# Binding the strand face of Persephonella Cas2

A tyrosine sits in the middle of this site on the CRISPR-associated endoribonuclease Cas2 from Persephonella. A 92-residue minibinder pairs with the strand that carries it and lays a helix over its ring. All structures and binding outcomes here are computed, and none comes from measurement.

Target sequence: MKYLIVYDVADNKRRRKLFKLLLGYGLNVELSVFETVLDKKSLKALTSQIRQIINSKEDVVYIFPYFKEPLRNGVYKGKNYGDIFI

Starting binder: MIVYGEGDSIFFGPEGAGRLKLPRAKKIFLKLVRMAFKLGESQEFKERVARRFRKFVRLHRRLARRELPPEDARKVEAFLRRVERLVERLLQ

Co-folded model of the target and the binder:
Amino acid sequence: MKYLIVYDVADNKRRRKLFKLLLGYGLNVELSVFETVLDKKSLKALTSQIRQIINSKEDVVYIFPYFKEPLRNGVYKGKNYGDIFI
Amino acid sequence: MIVYGEGDSIFFGPEGAGRLKLPRAKKIFLKLVRMAFKLGESQEFKERVARRFRKFVRLHRRLARRELPPEDARKVEAFLRRVERLVERLLQ
């Protein structure tokens, strides 16, 4: 499954650590934005690792499931793509 | 700490509707909205993206009214209206 990850980390040390972590999972497409492909197991592992790095009182990370615009037909039926994630 | 936006998003940061008062959370959320609309060009795709963010807005409006003091709830409401305007502009 594809995820868009955006973040803003207050501390330089934590931000660098998060950046290095995310490089192992996906592509940096803009400043503080990653595109990733994760299965259920990888998502769980990544979220656990993010929790270990960030300060939840100061830092923000969004992990947002997405689809690129698909070919017509059944591939872009958003229900199946939009409902799978937690 | 993980907070879900539309039931299928994962959010790390301060819990509750109060987090939307924070400049950092506002900034990154607006960036998320813009990036999400860049993932496709068709009107159908944009409508799907808009529906997801409208659900987020409705949820957080409800949570802010329930959980926050009136002053804080007004600040969150102002941000949610800003998100709504951005979503409608990008949907076009």

Each trial alters the working design, the best binder so far, and is compared with it. Residues belong to the binder unless marked as the target's.

## Helix 2, the paired strand and nearby loops

Arg24 forms a salt bridge with target Asp8, and Ile28 rests on target Val6, Tyr7, Val60 and Tyr62. Is predicted binding enhanced by R24Y with I28Y? No, it is greatly diminished. No reliable pose emerges, perhaps because a charge is lost while bulky rings crowd the interface.

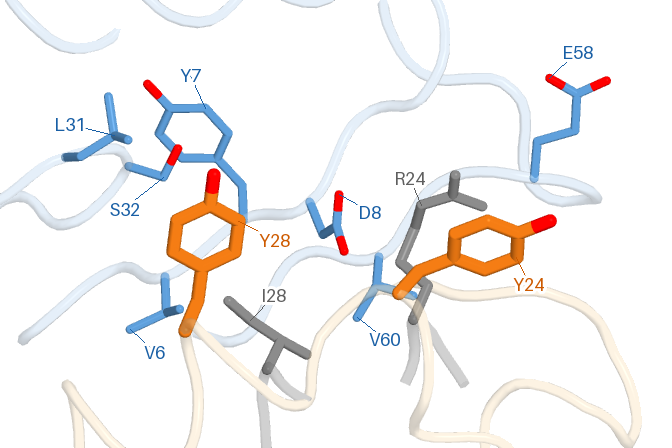
R24Y and I28Y near target Val6, Asp8 and Val60, with old side chains gray, new ones orange and target residues blue. Only one of the repeated predictions is pictured each time, with dashes for its possible hydrogen bonds; only those that persist from model to model count as bonds in the text.

The binder's Asp8 touches target Pro65. Is D8E a predicted upgrade or downgrade? Neither; it is a sideways move, and Asp8 stays. The binder shifts and Glu8 meets target Tyr81, but backbone hydrogen bonds to target Glu69 disappear, possibly an even trade.

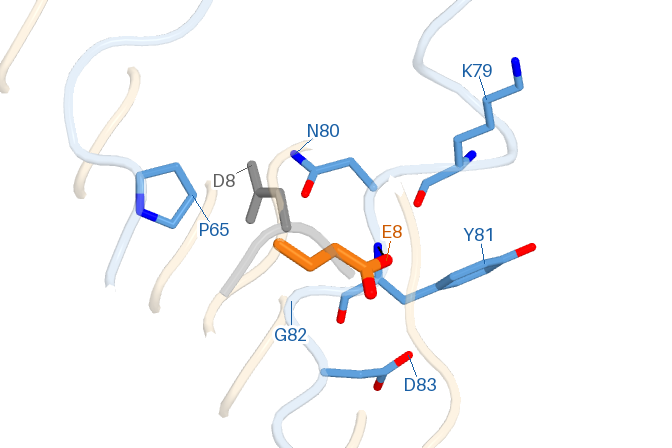
D8E near target Pro65 and Tyr81, with the old binder overlaid on the new pose.

Ile10 contacts target Leu43, Thr47 and Ile63, and Phe11 covers target Val60 and Tyr62. What is the expected outcome of I10T with F11D? Probably much weaker binding. The binder has no convincing placement, and polar groups likely suit this hydrophobic patch poorly.

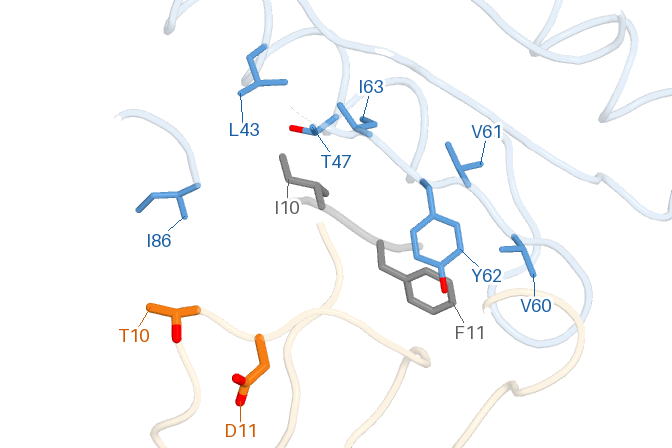
I10T and F11D overlaid on the earlier pose, near target Val60, Tyr62 and Ile63.

Gly40 grazes target Glu69, with which Glu41 makes a backbone hydrogen bond. Is G40K with E41H enhancing, neutral or detrimental for modelled affinity? Strongly detrimental. The pose becomes uncertain; the loop may need glycine's flexibility, though either change could contribute.

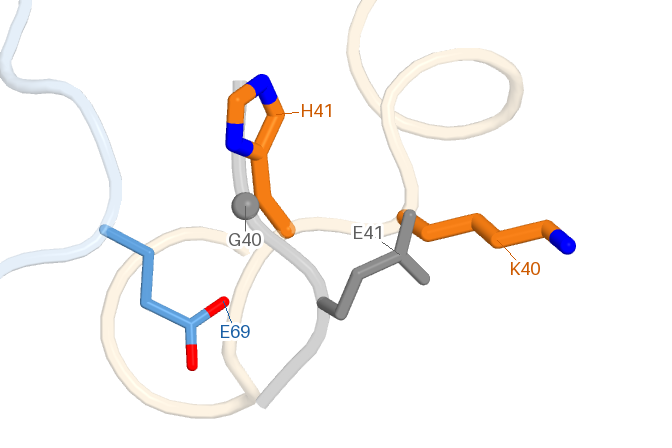
G40K and E41H overlaid on the earlier pose, beside target Glu69.

Phe12 lies against target Thr47, Ile50, Arg51, Ile54 and Val61, while Lys27 pairs with target Asp8. Is predicted binding enhanced by F12I with K27R? Yes, and both enter the working design. Ile12 stops packing against target Val61 but keeps the backbone bond to it and the other contacts, and Arg27 retains the salt bridge. These similar contacts do not explain the gain.

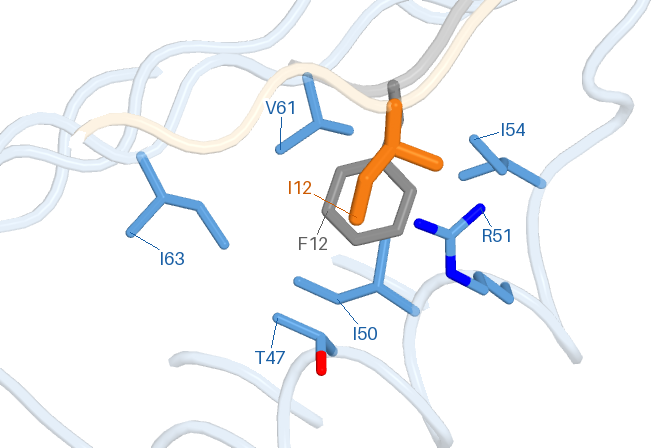
F12I among target Thr47, Ile50, Arg51 and Ile54.

Leu39 touches target Tyr66 and Lys68 and bonds through its backbone to target Glu69, which Phe45 also contacts. Is L39E with F45N a predicted upgrade or downgrade? A downgrade. In a shifted pose, Asn45 meets target Phe67, Glu39 has no lasting partner, and the loop's backbone bonds to target Glu69 vanish. Lost hydrophobic packing is a plausible cause.

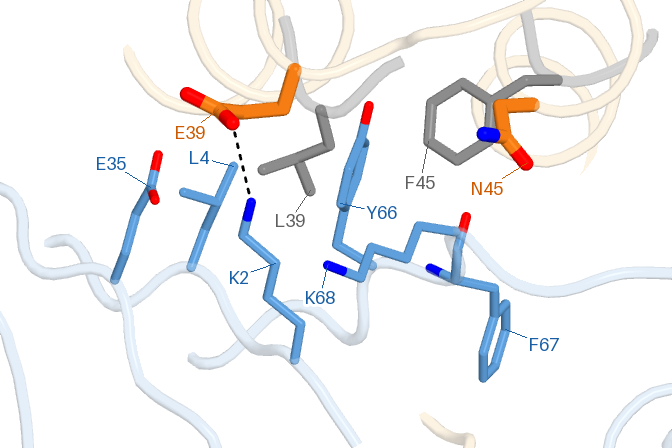
L39E and F45N near target Tyr66, Phe67 and Lys68, with the old binder overlaid on the new pose.

## Helix 2 and the loop that follows it

Ile28 touches target Val6, Tyr7, Asp8, Val60 and Tyr62. What is the expected outcome of I28A? Probably much stronger binding, so the change is carried forward. Ala28 touches only target Tyr62, with which Ala25 gains a backbone hydrogen bond. A small side chain may let the helix settle better, consistent with the poor showing of the variant containing Tyr28.

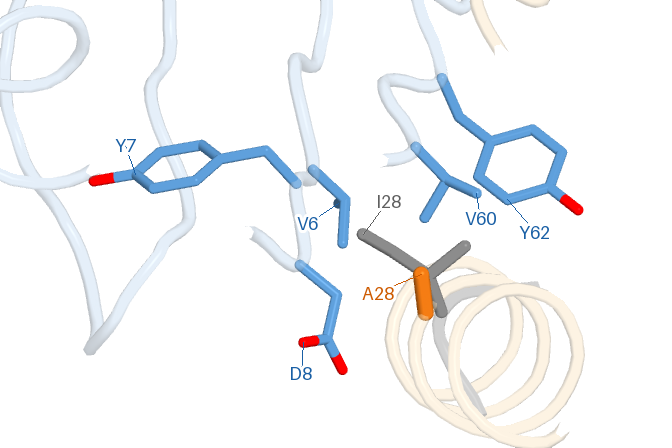
I28A beside target Val6, Val60 and Tyr62.

Glu41 and Ser42 both hydrogen-bond to target Glu69. How does E41D with S42K rate for modelled affinity? Strongly detrimental. No dependable pose remains, possibly because the new pair disturbs the loop's bonding geometry.

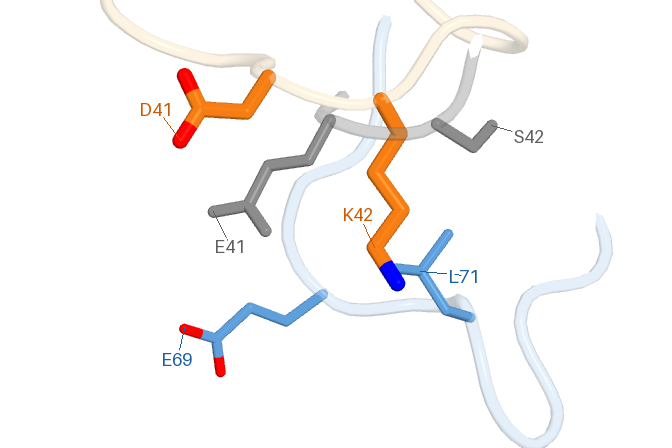
E41D and S42K near target Glu69 and Leu71.

Arg27 pairs with target Asp8, and Ala36 brushes target Leu4. Is predicted binding enhanced by R27P with A36E? No, it falls sharply, and the binder cannot be placed reliably. Proline removes the charge and may distort the helix, while glutamate brings charge toward a hydrophobic surface.

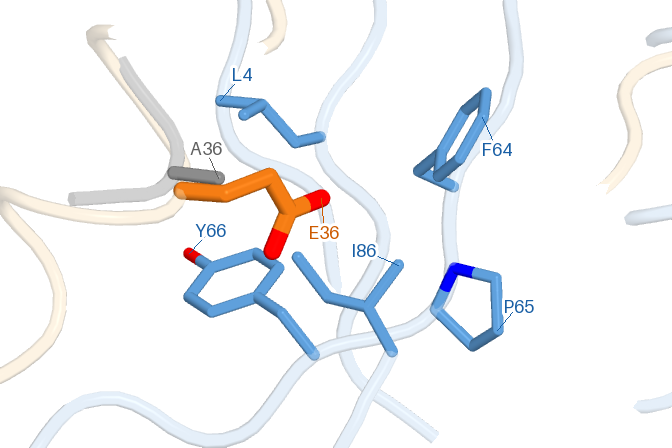
A36E overlaid on the earlier pose, near target Leu4, Phe64 and Tyr66.

Glu41 has a backbone hydrogen bond with target Glu69. Is E41H alone a predicted upgrade or downgrade? A downgrade. His41 keeps that bond, so the contacts leave the loss unexplained.

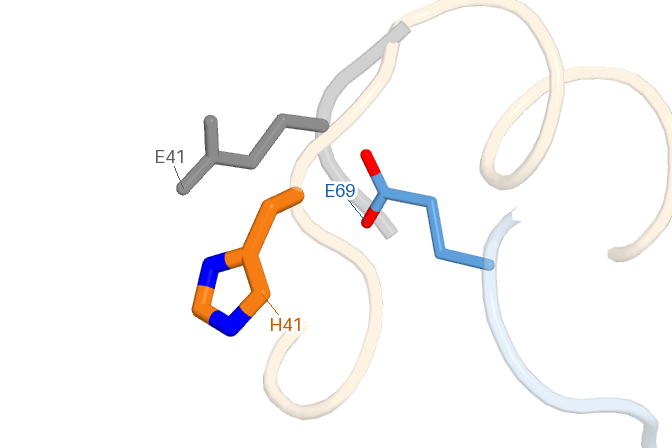
E41H beside target Glu69.

## The N-terminal loop and helix 3

Ser9 skims target Ile63, Phe64 and Pro65, while Arg48 has no stable target contact. What is the expected outcome of S9I with R48H? Probably improved binding, and both join the working design. Ile9 and Leu39 now pack against target Phe64, while His48 stays unengaged. Better coverage of that ring may outweigh lost contacts with target Thr47 and Glu69, though neither change is tested alone.

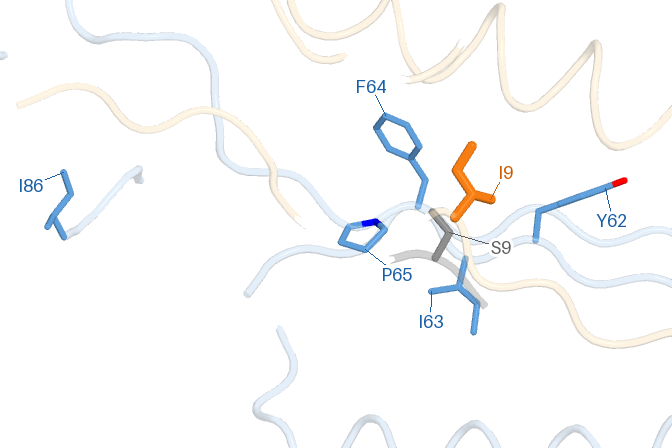
S9I near target Ile63, Phe64 and Pro65.

Tyr4 rests on target Pro70, and the binder's Asp8 grazes target Ile63 and Pro65. Is Y4V with D8V enhancing, neutral or detrimental for modelled affinity? Strongly detrimental. The binder shifts, Val4 meets target Ile63, and Val8 finds no steady partner. Met1 gains backbone bonds, but Ile10 loses its hold on target Ile63 and Ile9 leaves target Phe64, suggesting a costly rearrangement of the strand pairing.

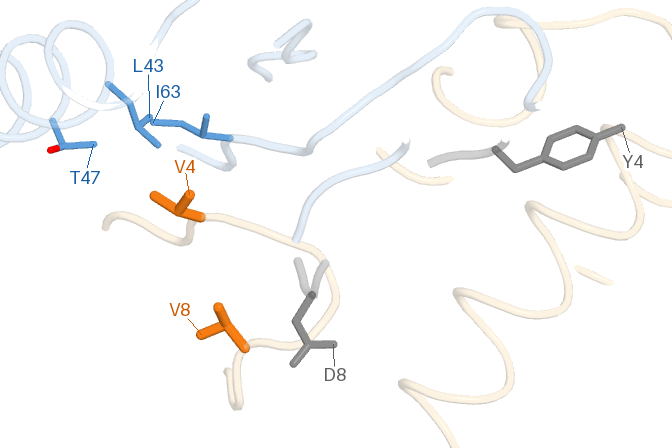
Y4V and D8V near target Leu43, Thr47 and Ile63, with the old binder overlaid on the new pose.

Glu6 just reaches target Pro65; Arg52 bonds to that residue's backbone and lies against target Phe64. Is predicted binding enhanced by E6W with R52F? No, it is diminished. Both new rings contact target Phe64 in a shifted pose, but Phe53 loses it and the arginine's hydrogen bond is gone. The added rings may displace more useful contacts.

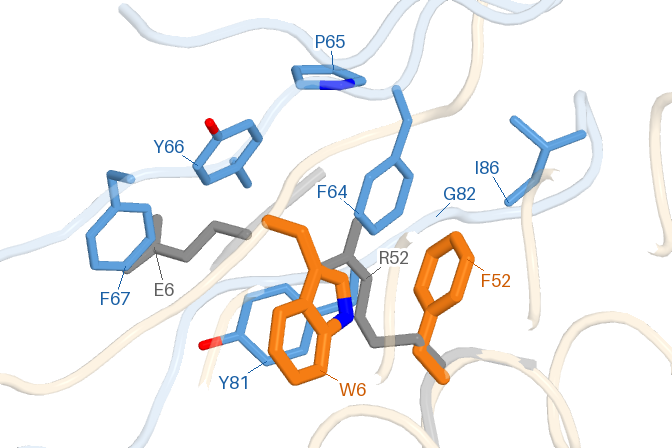
E6W and R52F near target Phe64, Tyr66 and Tyr81, with the old binder overlaid on the new pose.

## Target Asp8 and the interface rim

Arg27 forms a salt bridge with target Asp8. Is R27V a predicted upgrade or downgrade? A downgrade. Val27 scarcely reaches the aspartate, and Leu39 leaves target Phe64. The missing charge pair is the likely cause.

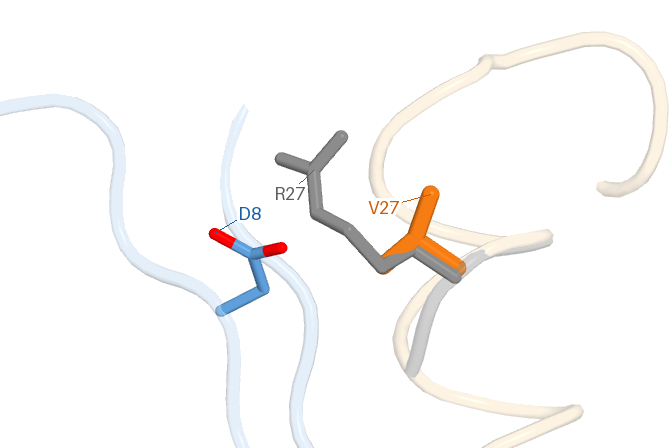
R27V beside target Asp8.

Glu6 brushes target Pro65, and Glu44 has no steady target partner. What is the expected outcome of E6D with E44L? Probably unchanged binding, and neither is kept. Neither new residue holds a target contact, which may explain the indifference.

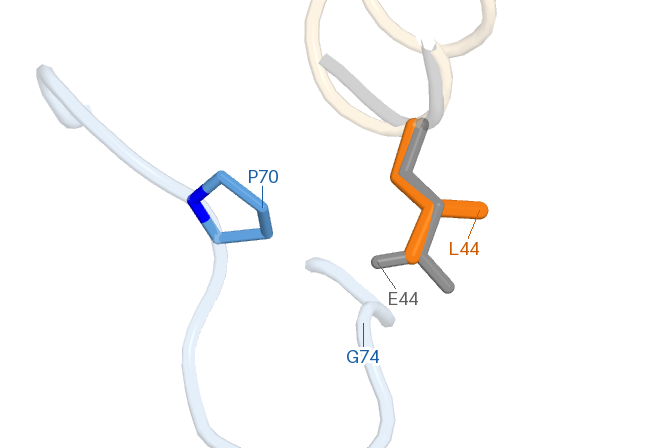
E44L with target Pro70 and Gly74, the old binder overlaid on the new pose.

Val3 sits against target Phe67. How does V3R rate for modelled affinity? Neutral, so Val3 stays. Arg3 only grazes target Arg51, suggesting that the valine's contact is dispensable.

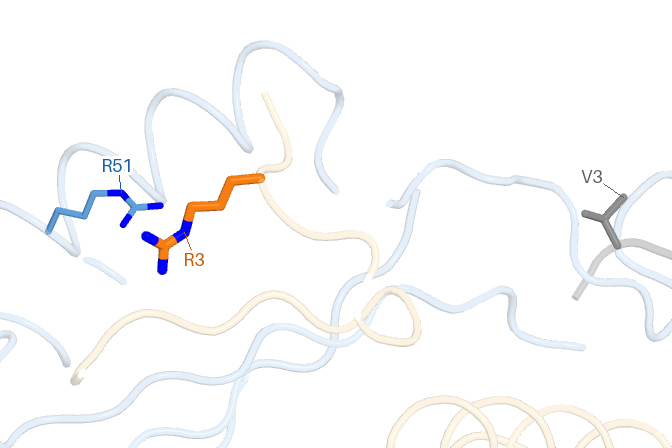
V3R near target Arg51, with the old binder overlaid on the new pose.

Ala25 makes a backbone hydrogen bond with target Tyr62, while Glu41 now lacks a steady target contact. Is predicted binding enhanced by A25L with E41L? No, it is diminished. Leu25 packs against target Val60 and Tyr62, Leu41 stays unengaged, and Leu39 loses target Phe64. Extra bulk may reseat the helix, but replacing Glu41 could also matter, as it does with E41H.

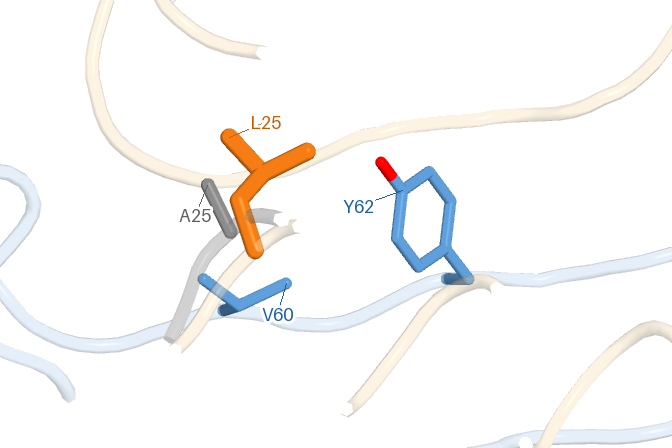
A25L beside target Val60 and Tyr62.

Val3 contacts target Phe67, and Phe45 lightly touches target Phe67 and Lys68. Is V3E with F45E a predicted upgrade or downgrade? A downgrade. The pose moves, neither glutamate holds a contact, and Leu39 leaves target Phe64. Trading both hydrophobic groups for acids may loosen this edge.

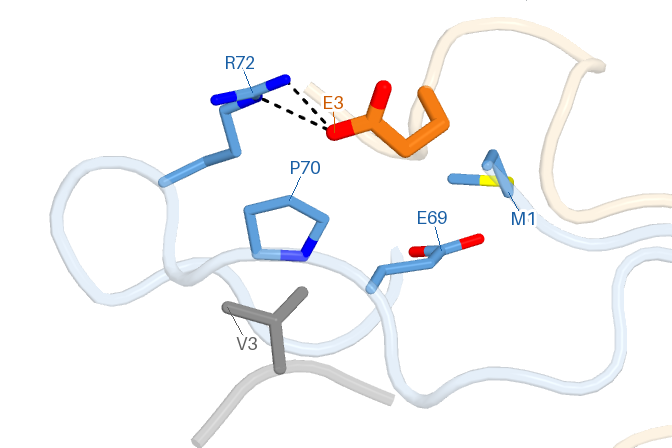
V3E with target Glu69, Pro70 and Arg72, the old binder overlaid on the new pose.

Arg27 pairs with target Asp8, while Glu44 is unengaged. What is the expected outcome of R27G with E44L? Probably much weaker binding. The binder shifts, Gly27 loses contact, and Leu44 skims target Glu69, Pro70 and Arg72. The lost salt bridge and glycine's weak preference for helices are plausible causes, though this trial does not separate the changes.

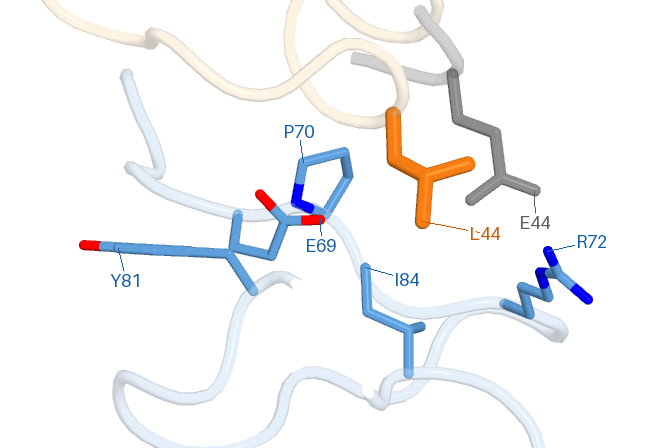
E44L near target Glu69, Pro70 and Arg72.

## The whole interface

The best design carries S9I, F12I, K27R, I28A and R48H. It has a confidently modelled interface and is predicted to bind far better than the start.

Final binder: MIVYGEGDIIFIGPEGAGRLKLPRAKRAFLKLVRMAFKLGESQEFKEHVARRFRKFVRLHRRLARRELPPEDARKVEAFLRRVERLVERLLQ

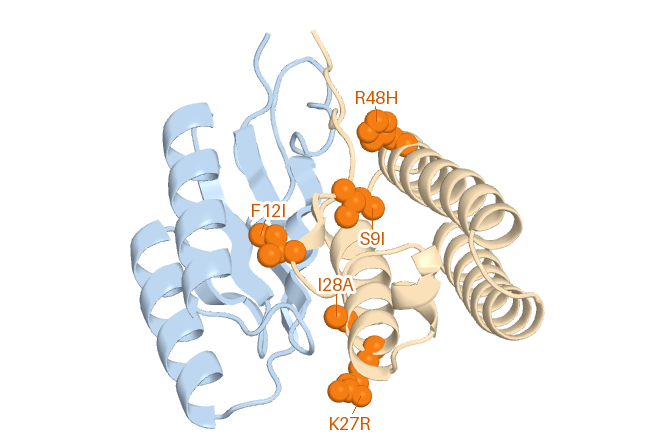
The final complex, with the target pale blue, the binder pale orange and side chains that differ from the start as orange spheres.

The predictions favor a hydrophobic binder strand, Ile10, Phe11 and Ile12, whose backbone pairs with target Val61 and Ile63. On helix 2 they favor positive side chains at 24 and 27 facing target Asp8, and a small residue at 28, possibly also at 25, beside target Tyr62. Leu32 and Met35 cover the neighboring sheet, while Ile9, Leu39, Arg52 and Phe53 surround target Phe64.

Positions 3 and 44 appear more tolerant. The predictions disfavor replacing Glu41 with histidine or removing the charge at 27. With less certainty, because the changes come in pairs, they also argue against polar residues on the strand, acids at 36 and 39, extra aromatic rings around target Phe64, and proline or glycine within helix 2.